Side-chain changes in an antibody Fv against serine hydroxymethyltransferase

The target is serine hydroxymethyltransferase from Bacillales, possibly a single domain: MSSPLRYQFIHDERLGIRLPVLHLEWEDYSTVERADMLLEWEEIRASIPDQIHRVEKVIVEKTNQMSEEENFVRSCELNSEIHELASVINDLNIWFRVQQDHDTKIHQ

The starting Fv and first baseline, numbered sequentially along each chain: VH: QVQLVQSGAEVKKPGSSVKVSCKASGYTFTLSVISWVRQAPGQGLEWIGGIIPILDTTNYNAKFQGRVTITVDKSTTTAYMELSSLRSEDTAVYFCARGSLFGLISGMSVWGQGTTVTVSS VL: DIQMTQSPSSLSASVGDRVTITCKASQSVSPFLAWYQQKPGKAPKFLIYANVPWDSGVPDRFSGSGSGTDFTLTISSLQPEDFATYFCQQNYGSPPTFGQGTKLEIK

A model of the two together, with the target as the first chain:
């Protein structure tokens, strides 16, 4: 590659946010590059609480639909959809809790 | 540079447990995602589970749920995978692998040398 | 689980040949797809992610392409050291899943 990408942020349709895609080991980025990546990530991370709220609203809607559903097959489908959305919230929470260490020092 | 060094080969009887260690060298252990992947003889690769050390958060392949435990010791930068109720089909080479936490989508960039686990009577 | 199917399962080729290996996912994983090379008795070696070669250790002859469900690994001019099994892996859904592998034999 004569002009390789060093990193990018790519939209994840399942989570509804952009996520970093690194093409080098973290240790192989310059201090400036790490700072730029962390800054862009902080902007994205700040949107995660709103994204979780949006997913929670969909879960509530499907839960209400399931409580009124008379068809067993459809009720099972709603339950599966709710479990998938719960996994989305779990993953969003993991990403929200990710903390950057700009200087790559070990923290507790 | 990050290196992953695994514990030695194990021979186990059916019904027992095995615990494999994976020692990371480098100052970025907490910025890692450590995954465990196995390969049965002549077979492909199968993801077992992983751990994010800074969050102490584990995720397991449903196939292994209830039989596998992945832990870390941050003070020694060592990850562990314990697989219980061993069967003959668990005979495989077990690898640990690292991806960067902030590049979680980047795949498994550093691999341990592998640990052969043989389950036989 | 997202199923990953590689084609072909094995192939033989001569030094200097252009080789392509395909990987098909049961749903879109674009662009979160990795390629690995594995030689007998060794751990996999990370080659390509999101169609971009990993670090400077991957020879220029290796390239990745594709999107959606269909991805291709290309070796533009096969070398003797390229004898190995190649795996694709999606990193979009949980669990991460691998293709069954493509064994490349050098004539």
């Amino acid at each position: 590659m004569s002009s390789p990408l060093r990193y990018q942020f790519i939209h994840d349709e399942r989570l509804g946010i952009r996520l970093p895609v690194l093409h080098l080991e973290w240790e192989d980025y310059s201090t400036v590059e790490r700072a730029d990546m962390l800054l862009e990530w902080e902007e994205i991370r700040a949107s995660i609480p709103d994204q979780i709220h949006r997913v929670e609203k969909v879960i509530v809607e499907k839960t209400n639909q399931m409580s009124e559903e008379e068809n067993f097959v459809r009720s099972c489908e709603l339950n599966s959809e709710i479990h998938e959305l719960a996994s989305v919230i779990n993953d969003l929470n993991i990403w929200f809790r990710v903390q950057q260490d700009h200087d790559t020092k070990i923290h507790q | 540079q990050v290196q992953l060094v695994q514990s030695g080969a194990e021979v186990k009887k059916p019904g027992s447990s095995v615990k494999v260690s994976c020692k990371a060298s480098g100052y970025t252990f907490t910025l890692s995602v450590i995954s465990w992947v196995r390969q049965a003889p002549g077979q492909g690769l199968e993801w077992i589970g992983g751990i994010i050390p800074i969050l102490d958060t584990t995720n397991y392949n449903a196939k292994f749920q209830g039989r596998v435990t992945i832990t870390v010791d941050k003070s020694t930068t060592t990850a562990y995978m314990e697989l219980s109720s061993l069967r003959s089909e668990d005979t495989a080479v077990y690898f640990c692998a690292r991806g960067s936490l902030f590049g979680l989508i980047s795949g498994m960039s550093v691999w341990g040398q592998g640990t052969t686990v043989t389950v036989s009577s | 689980d997202i199923q990953m199917t590689q084609s072909p399962s094995s192939l033989s080729a001569s030094v200097g040949d252009r080789v392509t290996i395909t990987c098909k996912a049961s749903q879109s994983v674009s662009p979160f797809l990795a390629w690995y090379q594995q030689k007998p008795g060794k751990a996999p070696k990370f080659l390509i992610y999101a169609n971009v070669p990993w670090d400077s250790g991957v020879p220029d002859r290796f390239s990745g392409s594709g999107s959606g469900t269909d991805f291709t690994l290309t070796i533009s001019s096969l070398q003797p050291e390229d004898f190995a099994t190649y795996f694709c892996q999606q990193n979009y859904g949980s669990p991460p899943t691998f293709g069954q592998g493509t064994k490349l034999e050098i004539k």

All structures are predicted, and each effect comes from comparing modelled interfaces rather than from measurement.

1. Asparagine in place of light Tyr49, with alanine in place of light Val52, underperforms in silico and is dropped. The original residues rest against target Val21 and His23, respectively. Smaller side chains may cover this strand poorly, but the model cannot place the variant reliably.

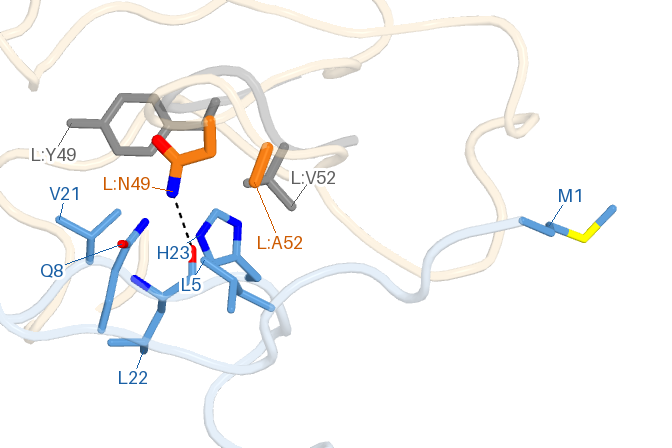
Light Asn49 and Ala52 near target Val21 and His23, with old side chains gray, new ones orange and target residues blue. The close-ups each come from a single predicted structure, whose polar contacts are dashed; a bond that most other predictions lack is treated as absent in the text.

2. Histidine in place of heavy Thr28 and isoleucine in place of heavy Phe102 are together computed to be unfavorable, and neither is kept. Thr28 only grazes target Glu27, whereas Phe102, in CDR-H3, occupies a hydrophobic pocket that includes target Trp26, Met37 and Trp41. Losing the ring is the likelier cost, though no dependable pose confirms it.

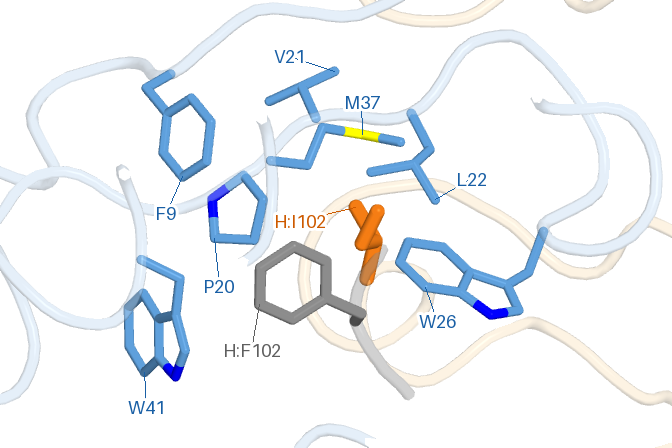
Heavy Ile102, overlaid on the baseline pose, near target Trp26, Met37 and Trp41.

3. With alanine in place of heavy Gly103, glutamine in place of heavy Leu104 and arginine in place of heavy Ile105, the predicted effect is positive, and all three enter the baseline. Arg105 preserves the packing against target Leu19 and adds a salt bridge to target Asp12, despite nearby target Arg14. Ala103 reaches target Leu22, while Gln104 stays against target Trp95. The charge pair plausibly helps, but is not tested alone.

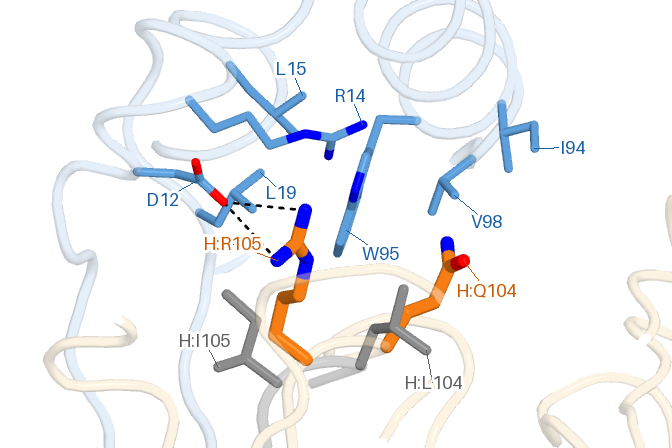
Heavy Arg105 and Gln104 with target Asp12, Arg14, Leu19 and Trp95.

4. Tryptophan in place of heavy Phe102, glycine in place of heavy Ala103 and leucine in place of heavy Gln104 are jointly predicted to be advantageous, giving a new baseline. The larger ring gives up target Phe9 and reaches target Trp95 and Val98. Glycine loses target Leu22, while leucine restores a nonpolar partner for Trp95. Either the ring or the reversions could account for the gain.

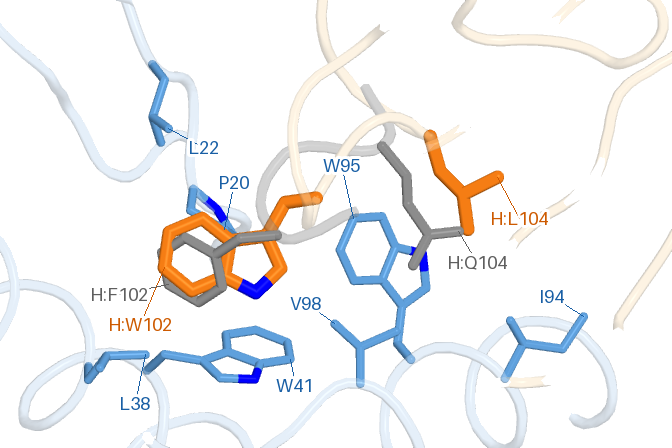
Heavy Trp102 and Leu104 with target Trp41, Trp95 and Val98.

5. Tyrosine in place of heavy Trp102, with asparagine in place of heavy Arg105, makes the Fv far less likely to bind, by the model, so the baseline stands. No reliable pose emerges. Tyrosine may bury a hydroxyl in the hydrophobic pocket, and the short, neutral asparagine cannot form a salt bridge with target Asp12.

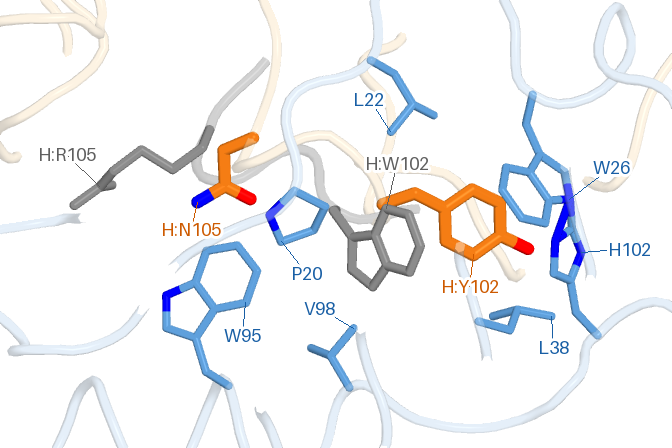
Heavy Tyr102 and Asn105, overlaid on the baseline pose, with target Leu22, Trp26 and Trp95.

6. A variant with phenylalanine in place of heavy Trp102 and tryptophan in place of light Phe32 outperforms in silico and becomes the baseline. Phe102 holds the pocket, relinquishing only target Trp95. In CDR-L1, the broader ring of Trp32 retains target Ile10 and Val21 and extends to target Asp12 and Leu19. Heavy Leu31 and Ile54 also gain target Asp103 and His102, respectively, so wider coverage may explain the result.

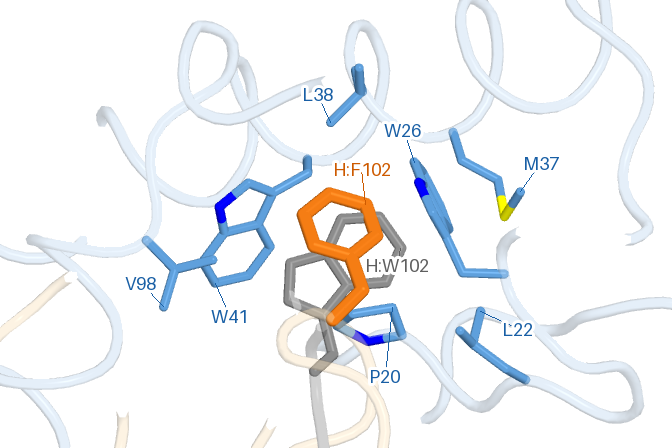
Heavy Phe102 among target Pro20, Trp26, Met37 and Trp41.

7. Threonine in place of light Trp32, with leucine in place of light Trp54, is predicted to be severely damaging, and both tryptophans stay. Trp32 covers the patch around target Ile10, and Trp54, in CDR-L2, lies along target His23 to Glu25. The variant's placement is uncertain, but smaller side chains probably cannot replace these flat surfaces.

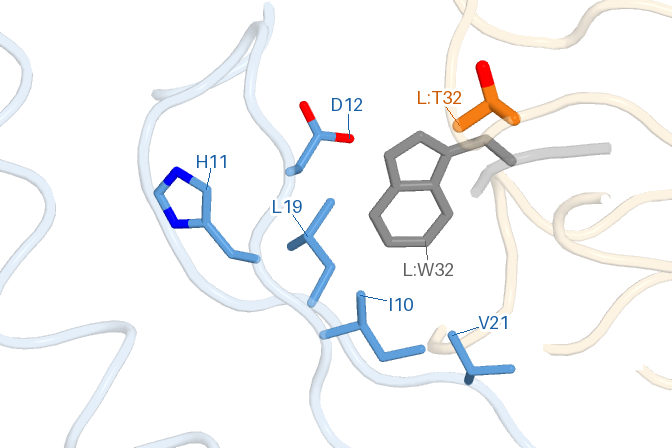
Light Thr32 with target Ile10, Asp12, Leu19 and Val21.

8. For glutamate in place of heavy Ile54 and serine in place of heavy Leu55, the predicted effect is strongly negative, and the pair is discarded. Glu54 meets target Lys105 instead of His102, while Ser55 loses the packing and backbone hydrogen bond with target Arg97. Other contacts also lapse, suggesting that the nonpolar tip of CDR-H2 helps seat the Fv.

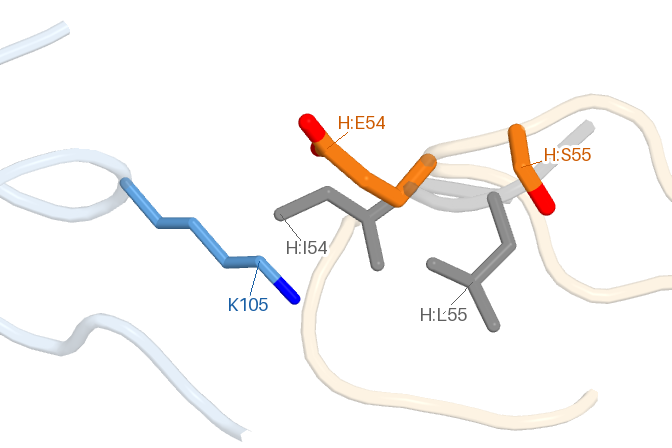
Heavy Glu54 and Ser55 with target Lys105, the baseline overlaid on the new pose.

9. Isoleucine in place of heavy Arg105, phenylalanine in place of light Trp32 and asparagine in place of light Asp55 underperform greatly in silico, leaving the baseline unchanged. The salt bridge to target Asp12 disappears, and the smaller ring loses target Ile10, Leu19 and Val21. Asn55 keeps aspartate's contacts with target His23 and Leu24, which points toward the two reversions without separating them.

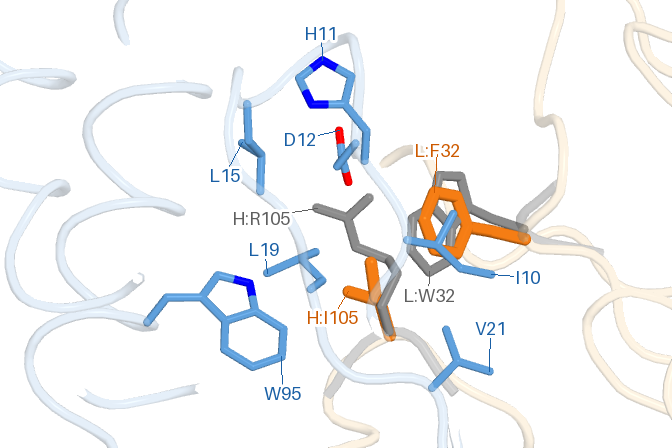
Light Phe32 and heavy Ile105 with target Ile10, Asp12, Leu19 and Trp95.

10. Histidine in place of heavy Arg98, with methionine in place of heavy Leu104, is computed to be unfavorable and is not adopted. Arginine's salt bridges to target Glu25 and Glu27 give way to a hydrogen bond with Glu25, while methionine still meets target Trp95. Histidine is mostly neutral, so lost charge pairing is the likelier cause.

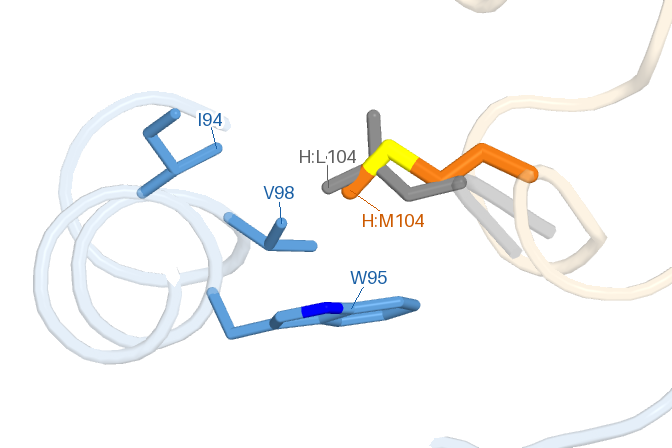
Heavy Met104 with target Ile94, Trp95 and Val98.

11. With tyrosine in place of heavy Leu55 and histidine in place of heavy Leu101, the Fv is much less likely to bind, by the model, and both leucines remain. Tyr55 hydrogen-bonds to the backbone of target Arg97 and Gln99, but His101 abandons target Val98 and His102 and merely brushes target Leu22. The polar contacts apparently fail to repay the lost packing.

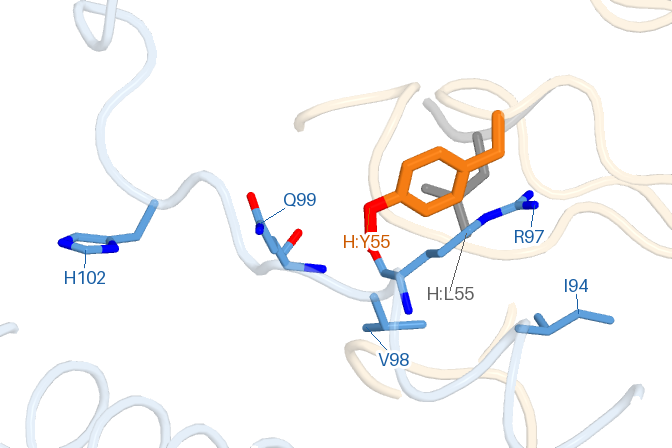
Heavy Tyr55 with target Arg97, Val98 and Gln99.

12. Arginine in place of heavy Ser100, tyrosine in place of heavy Leu101 and aspartate in place of heavy Leu104 are predicted to be highly damaging together, and none is retained. Arg100 gains a salt bridge to target Glu25, but the pose shifts and heavy Arg98 loses target Glu27. Tyr101 trades target Val98 and His102 for Leu22. Asp104 leaves target Trp95, as might be expected of a charge beside a nonpolar surface.

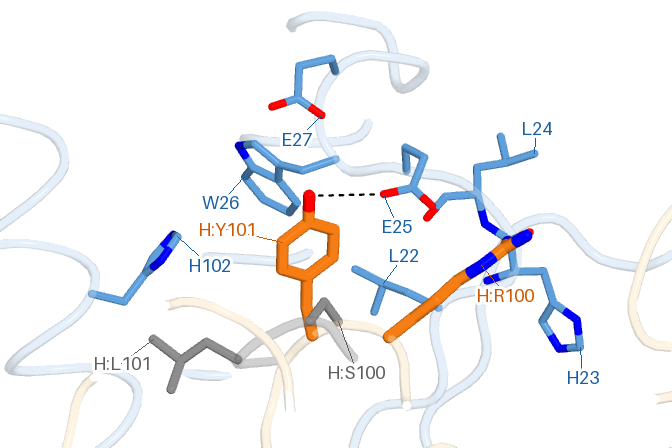
Heavy Tyr101 and Arg100 with target Leu22, His23, Glu25 and Glu27.

13. Threonine in place of heavy Ser100, with aspartate in place of heavy Ser109, is computed to be very unfavorable and is set aside. Threonine, like serine, makes little contact. Ser109 hydrogen-bonds to target Glu25, whereas Asp109 confronts it with a like charge, and that repulsion may drive the accompanying shift in pose.

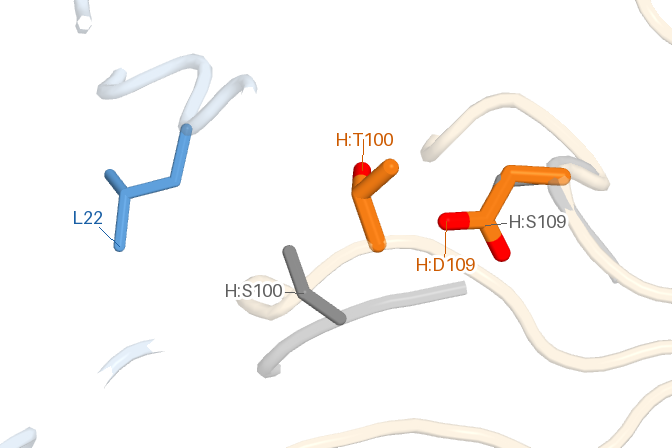
Heavy Thr100 and Asp109 with target Leu22, the baseline overlaid on the new pose.

14. Leucine in place of heavy Ile54, methionine in place of heavy Phe102 and phenylalanine in place of heavy Arg105 have a large negative predicted effect, and the baseline holds. Leu54 slips off target His102, Met102 retains only target Trp41, and Phe105 keeps target Trp95 but loses Asp12 and Leu19. Hydrophobicity alone seems a poor substitute for matching shape and charge.

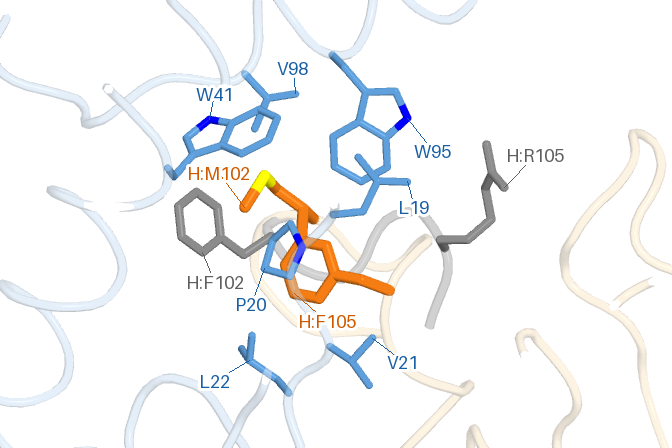
Heavy Met102 and Phe105 with target Leu19, Trp41 and Trp95.

15. A variant with glutamate in place of heavy Arg98, serine in place of heavy Phe102 and glycine in place of light Pro31 underperforms by a wide margin in silico and is dropped. Without a trustworthy pose, the causes are inferred: glutamate would repel target Glu25 and Glu27, serine would leave the pocket unfilled, and glycine would forfeit the contact with target Ile10.

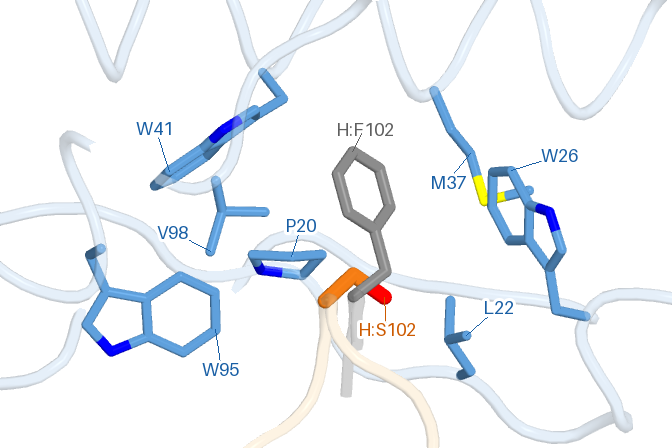
Heavy Ser102, overlaid on the baseline pose, near target Trp26, Met37 and Trp41.

16. Glycine in place of heavy Ser100, with tyrosine in place of light Trp32, is predicted to be damaging and is not kept. Glycine removes only glancing contacts. Tyr32 hydrogen-bonds to target Asp12 but loses target Ile10, Leu19 and Val21, suggesting that broad packing matters more here than that bond.

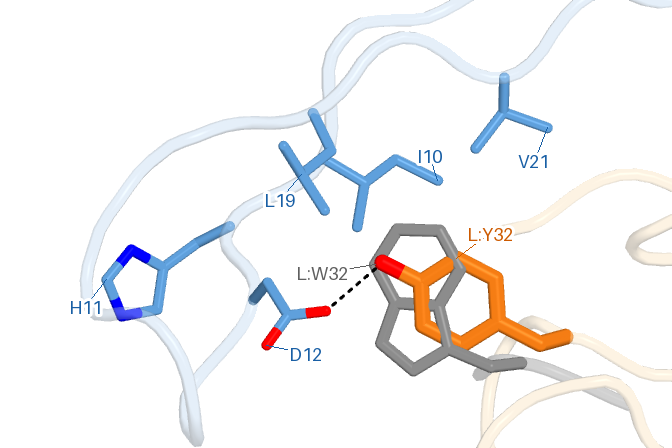
Light Tyr32 with target Ile10, Asp12, Leu19 and Val21.

The best design overall is variant 6, which differs from the start only by arginine in place of heavy Ile105 and tryptophan in place of light Phe32. By the model, it is far more likely to bind than the starting Fv, although its interface is predicted with only moderate confidence.

Its sequence: VH: QVQLVQSGAEVKKPGSSVKVSCKASGYTFTLSVISWVRQAPGQGLEWIGGIIPILDTTNYNAKFQGRVTITVDKSTTTAYMELSSLRSEDTAVYFCARGSLFGLRSGMSVWGQGTTVTVSS VL: DIQMTQSPSSLSASVGDRVTITCKASQSVSPWLAWYQQKPGKAPKFLIYANVPWDSGVPDRFSGSGSGTDFTLTISSLQPEDFATYFCQQNYGSPPTFGQGTKLEIK

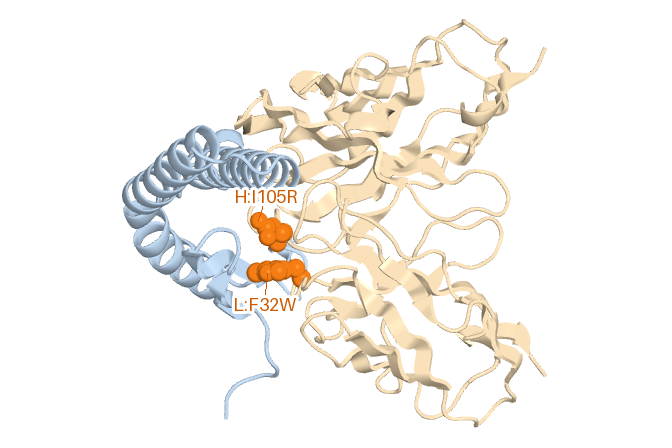
The whole final complex, with the target pale blue, the Fv pale orange, and heavy Arg105 and light Trp32 as orange spheres.

The predictions favor an interface centered on CDR-H3, with phenylalanine or tryptophan at heavy 102 in the target's hydrophobic pocket. Around it, they favor arginine at heavy 105 for target Asp12, arginine at heavy 98 for target Glu25 and Glu27, and neutral serine at heavy 109. The preferred light chain offers broad rings, with tryptophan at 32 and 54 and tyrosine at 49. Nonpolar side chains at heavy 54, 55, 101 and 104 cover the target from Trp95 to His102, although glutamine at heavy 104 appears in an improved variant.

The model disfavors acidic residues facing target Glu25 or Trp95, tyrosine or non-aromatic residues at heavy 102, smaller light-chain contact residues, and polar contacts gained at the expense of packing. Because every variant combines changes, each preference for a single position remains an inference.